A methionine at the very start of the target chain is this site's most distinctive residue: in the starting model, it meets both a helix and a strand of the binder. The target is DNA-directed RNA polymerase subunit Rpo11 from Methanomicrobiales, and the binder is an 82-residue miniprotein. All structures and effects on binding here are computed predictions, not measurements.

Target: MIVKVLALEKDKVRLIIQGEGHTFMNALVEEILSDPDVDVARYTIEFQFSDPELLVTTKNKKNPLPIIRKACKRITGHCDEILKGIKKTKA

Starting binder: SVAAIFSREAGIEAGAIIKANGITSPAGRMETFEDVLDRLARKMKRSAQELEVIMDILQEIAENDPAAKRGEPFTVEFPPNQ

In silico complex, binder last:
Amino acid sequence: MIVKVLALEKDKVRLIIQGEGHTFMNALVEEILSDPDVDVARYTIEFQFSDPELLVTTKNKKNPLPIIRKACKRITGHCDEILKGIKKTKA
Amino acid sequence: SVAAIFSREAGIEAGAIIKANGITSPAGRMETFEDVLDRLARKMKRSAQELEVIMDILQEIAENDPAAKRGEPFTVEFPPNQ
């Protein structure tokens, strides 16, 4: 995965996440928005094959990077739960 | 809860893939819904794990590299280059 950092500030980060699309970005934004310290979380895809640009801003000068990291960890956990559930139904 | 929301997103992706990959195929090569979910969950997990590592690298750069605060764009990769 390649990430281009367009902006990195105390309470704002802007990233281009190369090679991702609507499925991952929708899941990512939903998980980021679950944190009460988040002000804005959205992504944009300018053209059909463009890489998504993620914007995350926070309240009260909270660091957005740990918030995004926790969102990734939560997505991993949800994927593991789905994979475990598939095993149960096939057994 | 969050697991239910994620399962809905994976279900939407699965539906699109089944349509594109020939649910209308006469050969009976159609994947099961569980097979599509397994593939999507593994793909999503890989993306999340890679981005998690990139966030750790970016946090380290932000703490230790004054150049990162100059506002110029830069790139972070997984796996990281030496």

The binder's second helix runs along the target's helices, setting Met44 and Leu51 against hydrophobic residues that include target Phe24. Its first helix lies alongside, and its strand pairs with the backbone of target Met1, Val3 and Val5. Each mutant is made from, and compared with, the current lead, initially the starting binder.

## Mutant 1

Q: What does E9S/L58W do?

A: Predicted binding is reduced. Binder Ser9 reaches target Thr23, and Trp58 adds target Leu8, Val13 and Leu15 to the leucine's contacts. However, binder Gln59 loses its hydrogen bond to target Asn63, so the bulky ring may displace its neighbours.

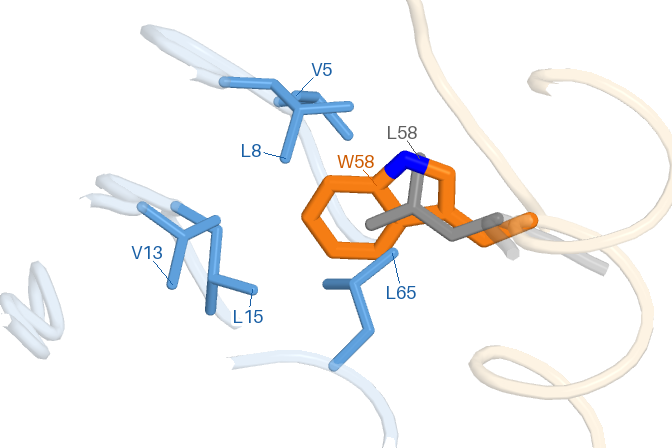
L58W, with the old side chain in gray, the new one in orange, and target Val5, Leu8, Val13, Leu15 and Leu65 in blue. Here and below, any dashes link polar atoms that lie close in one sampled model; only those that persist from model to model count as bonds in the text.

## Mutant 2

Q: How does F6L/I54A fare?

A: The modelled interaction gets stronger, and this becomes the current lead. In the first helix, Leu6 only grazes target Cys79 and Ile82, where phenylalanine sat snugly. In the second, Ala54 gives up target Met1. Binder Glu52 gains a salt bridge to target Lys73. Smaller side chains may let the helices settle differently, though neither mutation can be credited alone.

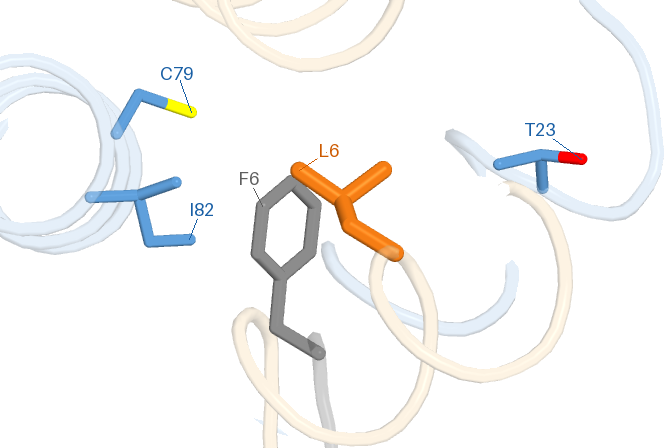
F6L near target Thr23, Cys79 and Ile82, with the old binder laid onto the new pose.

## Mutant 3

Q: What happens with L58T/F78A?

A: Predicted binding is improved, so both mutations join the current lead. Binder Thr58 keeps target Leu65 but lets go of Val5 and Leu8, while binder Leu51 gains target Ile68. In the strand, Ala78 retains the backbone hydrogen bond to target Met1, which needs no aromatic ring. Less bulk may again ease the fit.

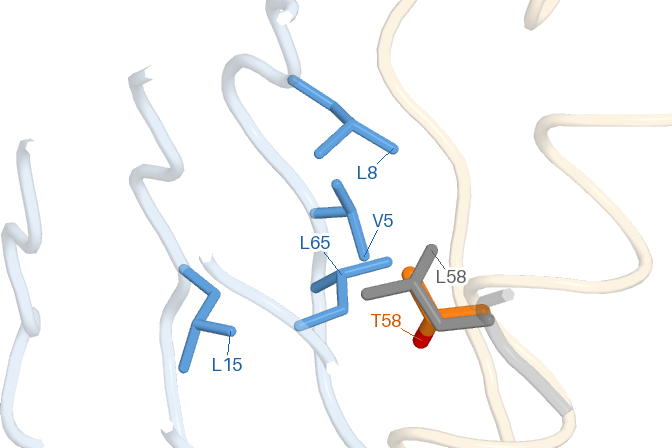
L58T beside target Val5, Leu8, Leu15 and Leu65.

## Mutant 4

Q: What comes of exchanging two acids in E52D/D56E?

A: Predicted binding is unchanged. The shorter binder Asp52 keeps its salt bridge to target Arg69 but loses Lys73, and binder Glu56 touches Arg69 without the former bridge. These charge pairs seem to have some slack.

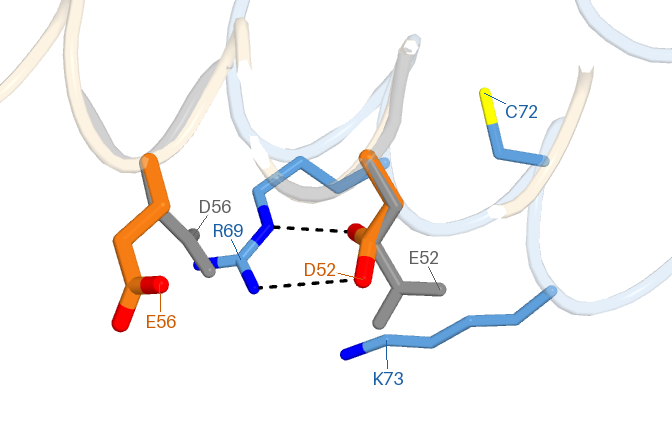
E52D/D56E with target Arg69, Cys72 and Lys73.

## Mutant 5

Q: How does E34L/A54V compare?

A: The modelled interaction holds steady. Binder Leu34 trades a hydrogen bond to target Thr89 for nonpolar contact with Ile86, Thr89 and Lys90, perhaps an even exchange. Binder Val54 meets target Val3, as alanine does.

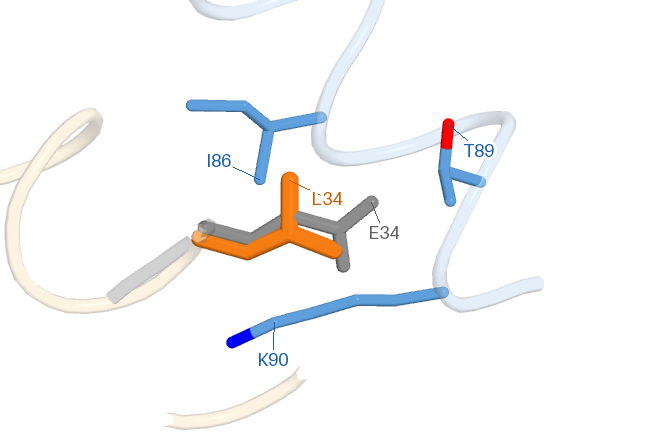
E34L beside target Ile86, Thr89 and Lys90.

## Mutant 6

Q: What is the effect of L37R/A41V?

A: Predicted binding is sharply reduced. Binder Leu37 covers Ile82 and Ile86 on the target's last helix, whereas arginine finds no stable partner. Binder Val41 adds target Cys79 and Ile82 to Leu83. Lost hydrophobic cover, crowding by valine or both could be responsible.

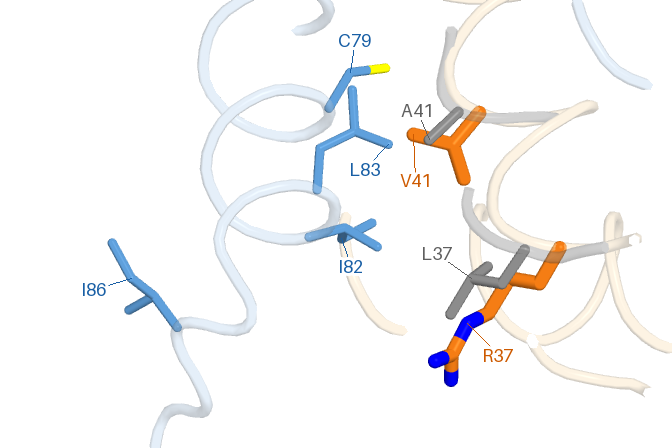
L37R/A41V with target Cys79, Ile82, Leu83 and Ile86.

## Mutant 7

Q: What does S1G/V2E do at the binder's N-terminus?

A: The modelled interaction gets weaker. Binder Gly1 loses the backbone hydrogen bond to target Glu30, and Glu2 only brushes target His78, where valine lies against both Ile75 and His78. A flexible glycine and a charge facing nonpolar surface may loosen the first helix.

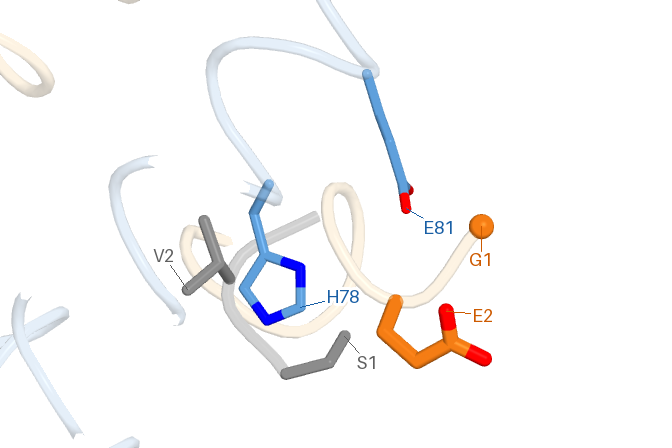
S1G/V2E near target His78 and Glu81, with the old binder laid onto the new pose.

## Mutant 8

Q: What about E9D/K45H?

A: Predicted binding stays level. Binder His45 replaces lysine's salt bridge to target Asp80 with a hydrogen bond, and binder Asp9 gains a hydrogen bond to target Thr23. The new polar contacts may offset the lost charge pair.

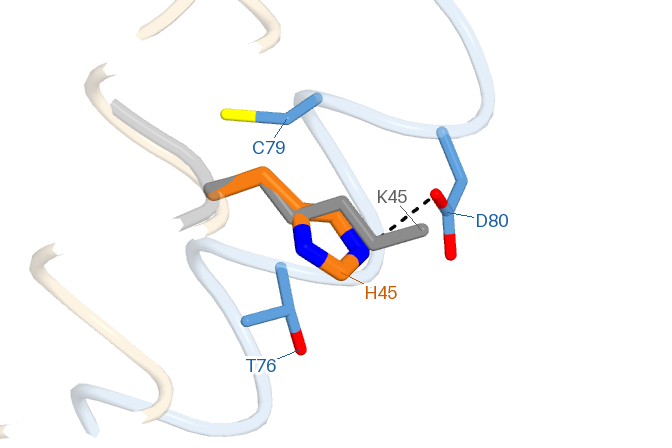
K45H beside target Thr76, Cys79 and Asp80.

## Mutant 9

Q: How does L37V/F74V turn out?

A: It reduces predicted binding. Binder Val37 keeps target Ile86 but falls short of Ile82. In the strand, Val74 keeps its backbone hydrogen bond to target Val5 but loses the side-chain contact. Both remain hydrophobic, which suggests that reach matters at one position or both.

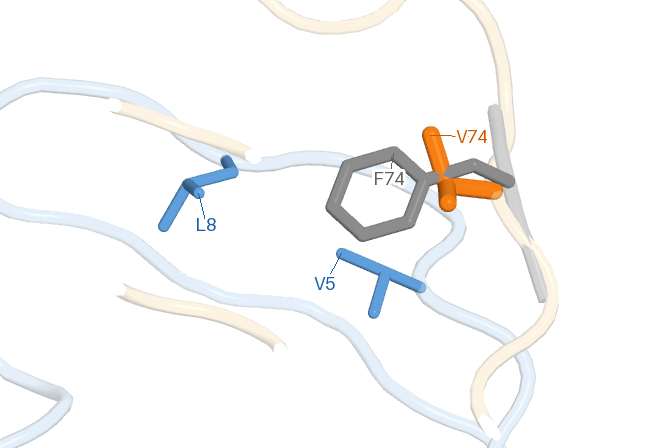
F74V with target Val5 and Leu8.

## Mutant 10

Q: What follows from L6F/E52D?

A: The modelled interaction weakens. Binder Phe6 again rests against target Cys79 and Ile82, but binder Val2 loses target Ile75, and Asp52 loses target Lys73. Since E52D is tolerated in mutant 4, suspicion falls on the larger ring, though this pair does not isolate it.

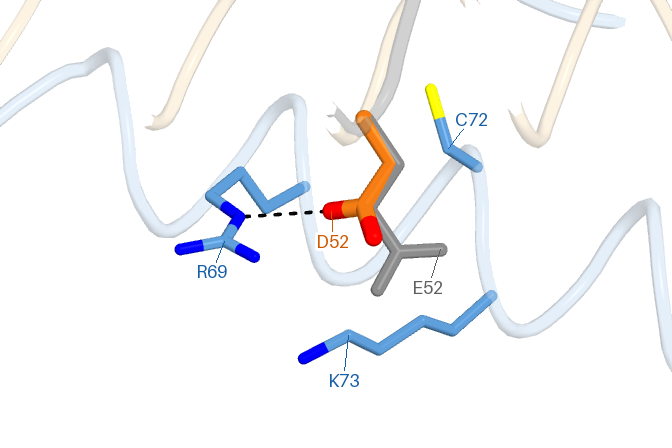
E52D with target Arg69, Cys72 and Lys73.

## Mutant 11

Q: What does R42M/E77N change?

A: Predicted binding is about the same. Binder Met42 leans on target Leu83 just as arginine does, suggesting that a nonpolar stem suffices. In the strand, Asn77 makes only faint contact with target Met1 and Ile2, where glutamate rests on Ile2.

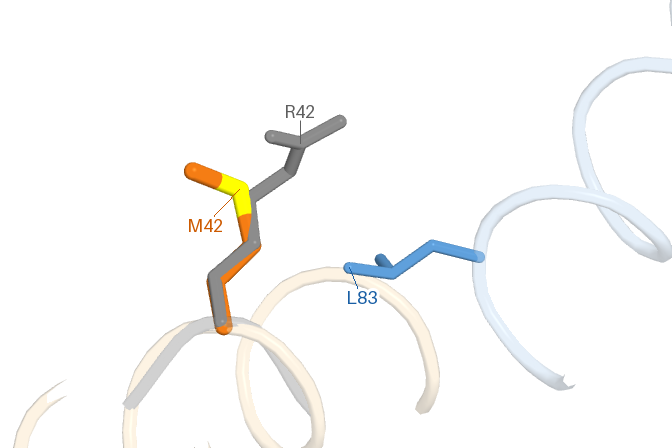
R42M beside target Leu83.

## Mutant 12

Q: How does A3W/T75V fare?

A: The modelled interaction hardly shifts. Binder Trp3 makes fuller contact with target Ile82 than alanine, to no evident benefit. Binder Val75, like threonine, only skims target Ile2, Val3 and Lys4.

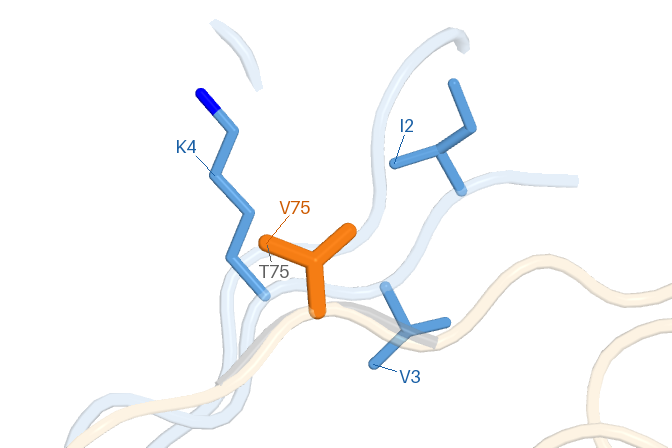
T75V with target Ile2, Val3 and Lys4.

## Mutant 13

Q: What happens with T75Y/E77P in the strand?

A: Predicted binding is unchanged. Binder Tyr75 lies across target Ile2 and Lys4, while Pro77 gives up Ile2 and binder Ala78 loses its hydrogen bond to target Met1. Proline often disturbs strands, and the added aromatic contact may compensate.

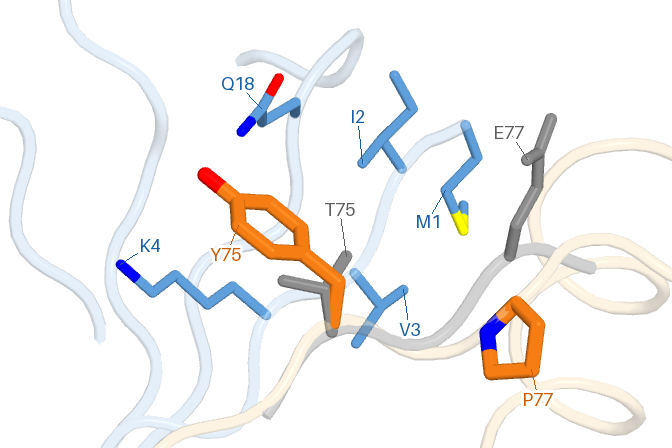
T75Y/E77P with target Met1, Ile2, Val3, Lys4 and Gln18.

## Mutant 14

Q: How does D56E/Q59E compare?

A: No clear difference appears in predicted binding. The salt bridge to target Arg69 passes from binder position 56 to Glu59, a helical turn away, while the hydrogen bond to target Asn63 disappears. The arginine seems to accept either partner.

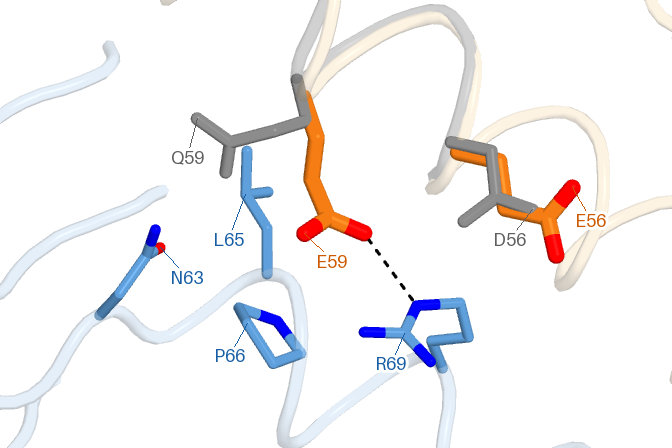
D56E/Q59E with target Asn63, Leu65, Pro66 and Arg69.

## Mutant 15

Q: What is the effect of E52D/A78Y?

A: The modelled interaction is about as strong as before. Here binder Asp52 bridges to both target Arg69 and Lys73, as glutamate does. Binder Tyr78 keeps the backbone bond to target Met1, so a small residue appears unnecessary there.

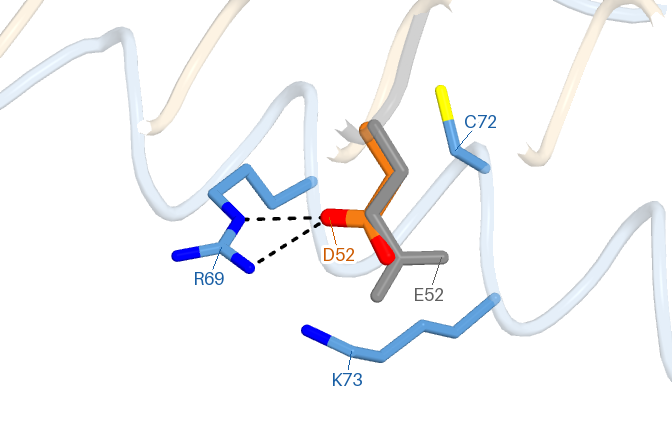
E52D beside target Arg69, Cys72 and Lys73.

## Mutant 16

Q: What about P73E/V76I?

A: Predicted binding holds level. Glu73, in a binder loop, gains a salt bridge to target Lys4, and binder Ile76 adds side-chain contact to its backbone pairing with target Val3. The contacts do not explain why no improvement follows.

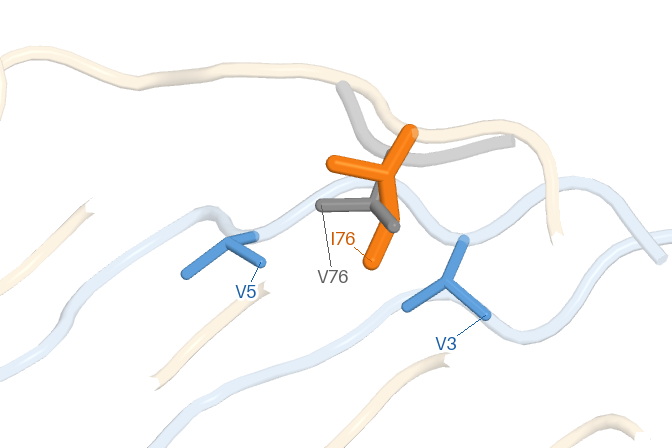
V76I with target Val3 and Val5.

## Mutant 17

Q: How does E9K/M55I turn out?

A: It leaves predicted binding unchanged. Binder Lys9 rests on target Thr23, a neutral residue that seems indifferent to the charge reversal. Binder Ile55 keeps target Ile68 and swaps Leu15 for Leu65, staying in hydrophobic company.

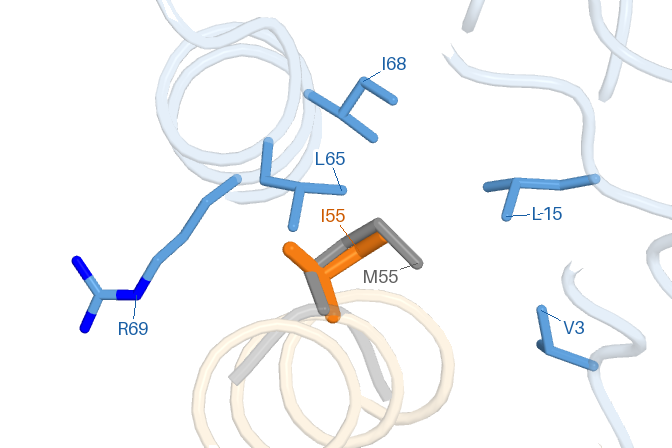
M55I with target Val3, Leu15, Leu65, Ile68 and Arg69.

## Mutant 18

Q: What does A20K/A54I do?

A: The modelled interaction stays much the same. Binder position 20 has no lasting target contact either way, and Ile54 regains target Met1 alongside Val3. That tolerance hints that F6L matters more than I54A in mutant 2.

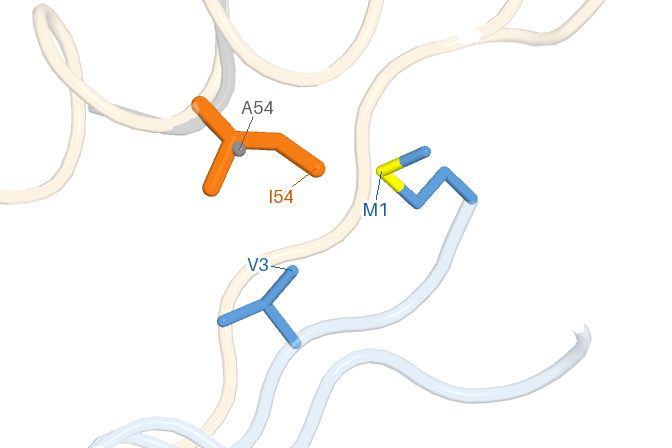
A54I beside target Met1 and Val3.

## The overall picture

The best design is mutant 3, which carries F6L/I54A/L58T/F78A. Its predicted binding is greatly improved over the start, and its interface is modelled with confidence.

Final binder: SVAAILSREAGIEAGAIIKANGITSPAGRMETFEDVLDRLARKMKRSAQELEVAMDITQEIAENDPAAKRGEPFTVEAPPNQ

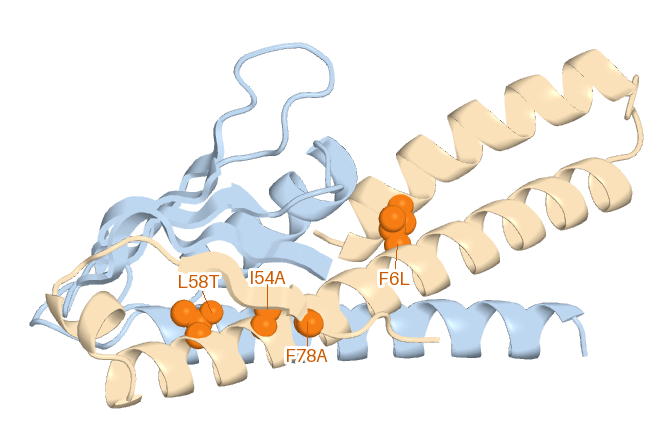
The final complex, with the target in pale blue, the binder in pale orange and the side chains that differ from the start as orange spheres.

The binder's second helix carries most of the modelled interface. Met44, Ala48 and Leu51 form its nonpolar centre, though none is varied here. The predictions favor keeping binder Leu37 against target Ile82 and Ile86, a hydrophobic residue at binder position 55, and acids near target Arg69 and Lys73, with latitude in their length and placement.

At the edges, they favor binder Ser1 and Val2, backbone pairing through positions 74, 76 and 78, and Phe74 against target Val5. Modest side chains, leucine at binder position 6 and threonine at 58, appear preferable to aromatics, while 54, 75 and 78 accept various sizes.

Because the mutations come in pairs, these preferences are inferences. The predictions argue against adding bulk at binder positions 6 and 58, introducing charge at 2, combining Arg37 with Val41, and shortening 37 and 74 together.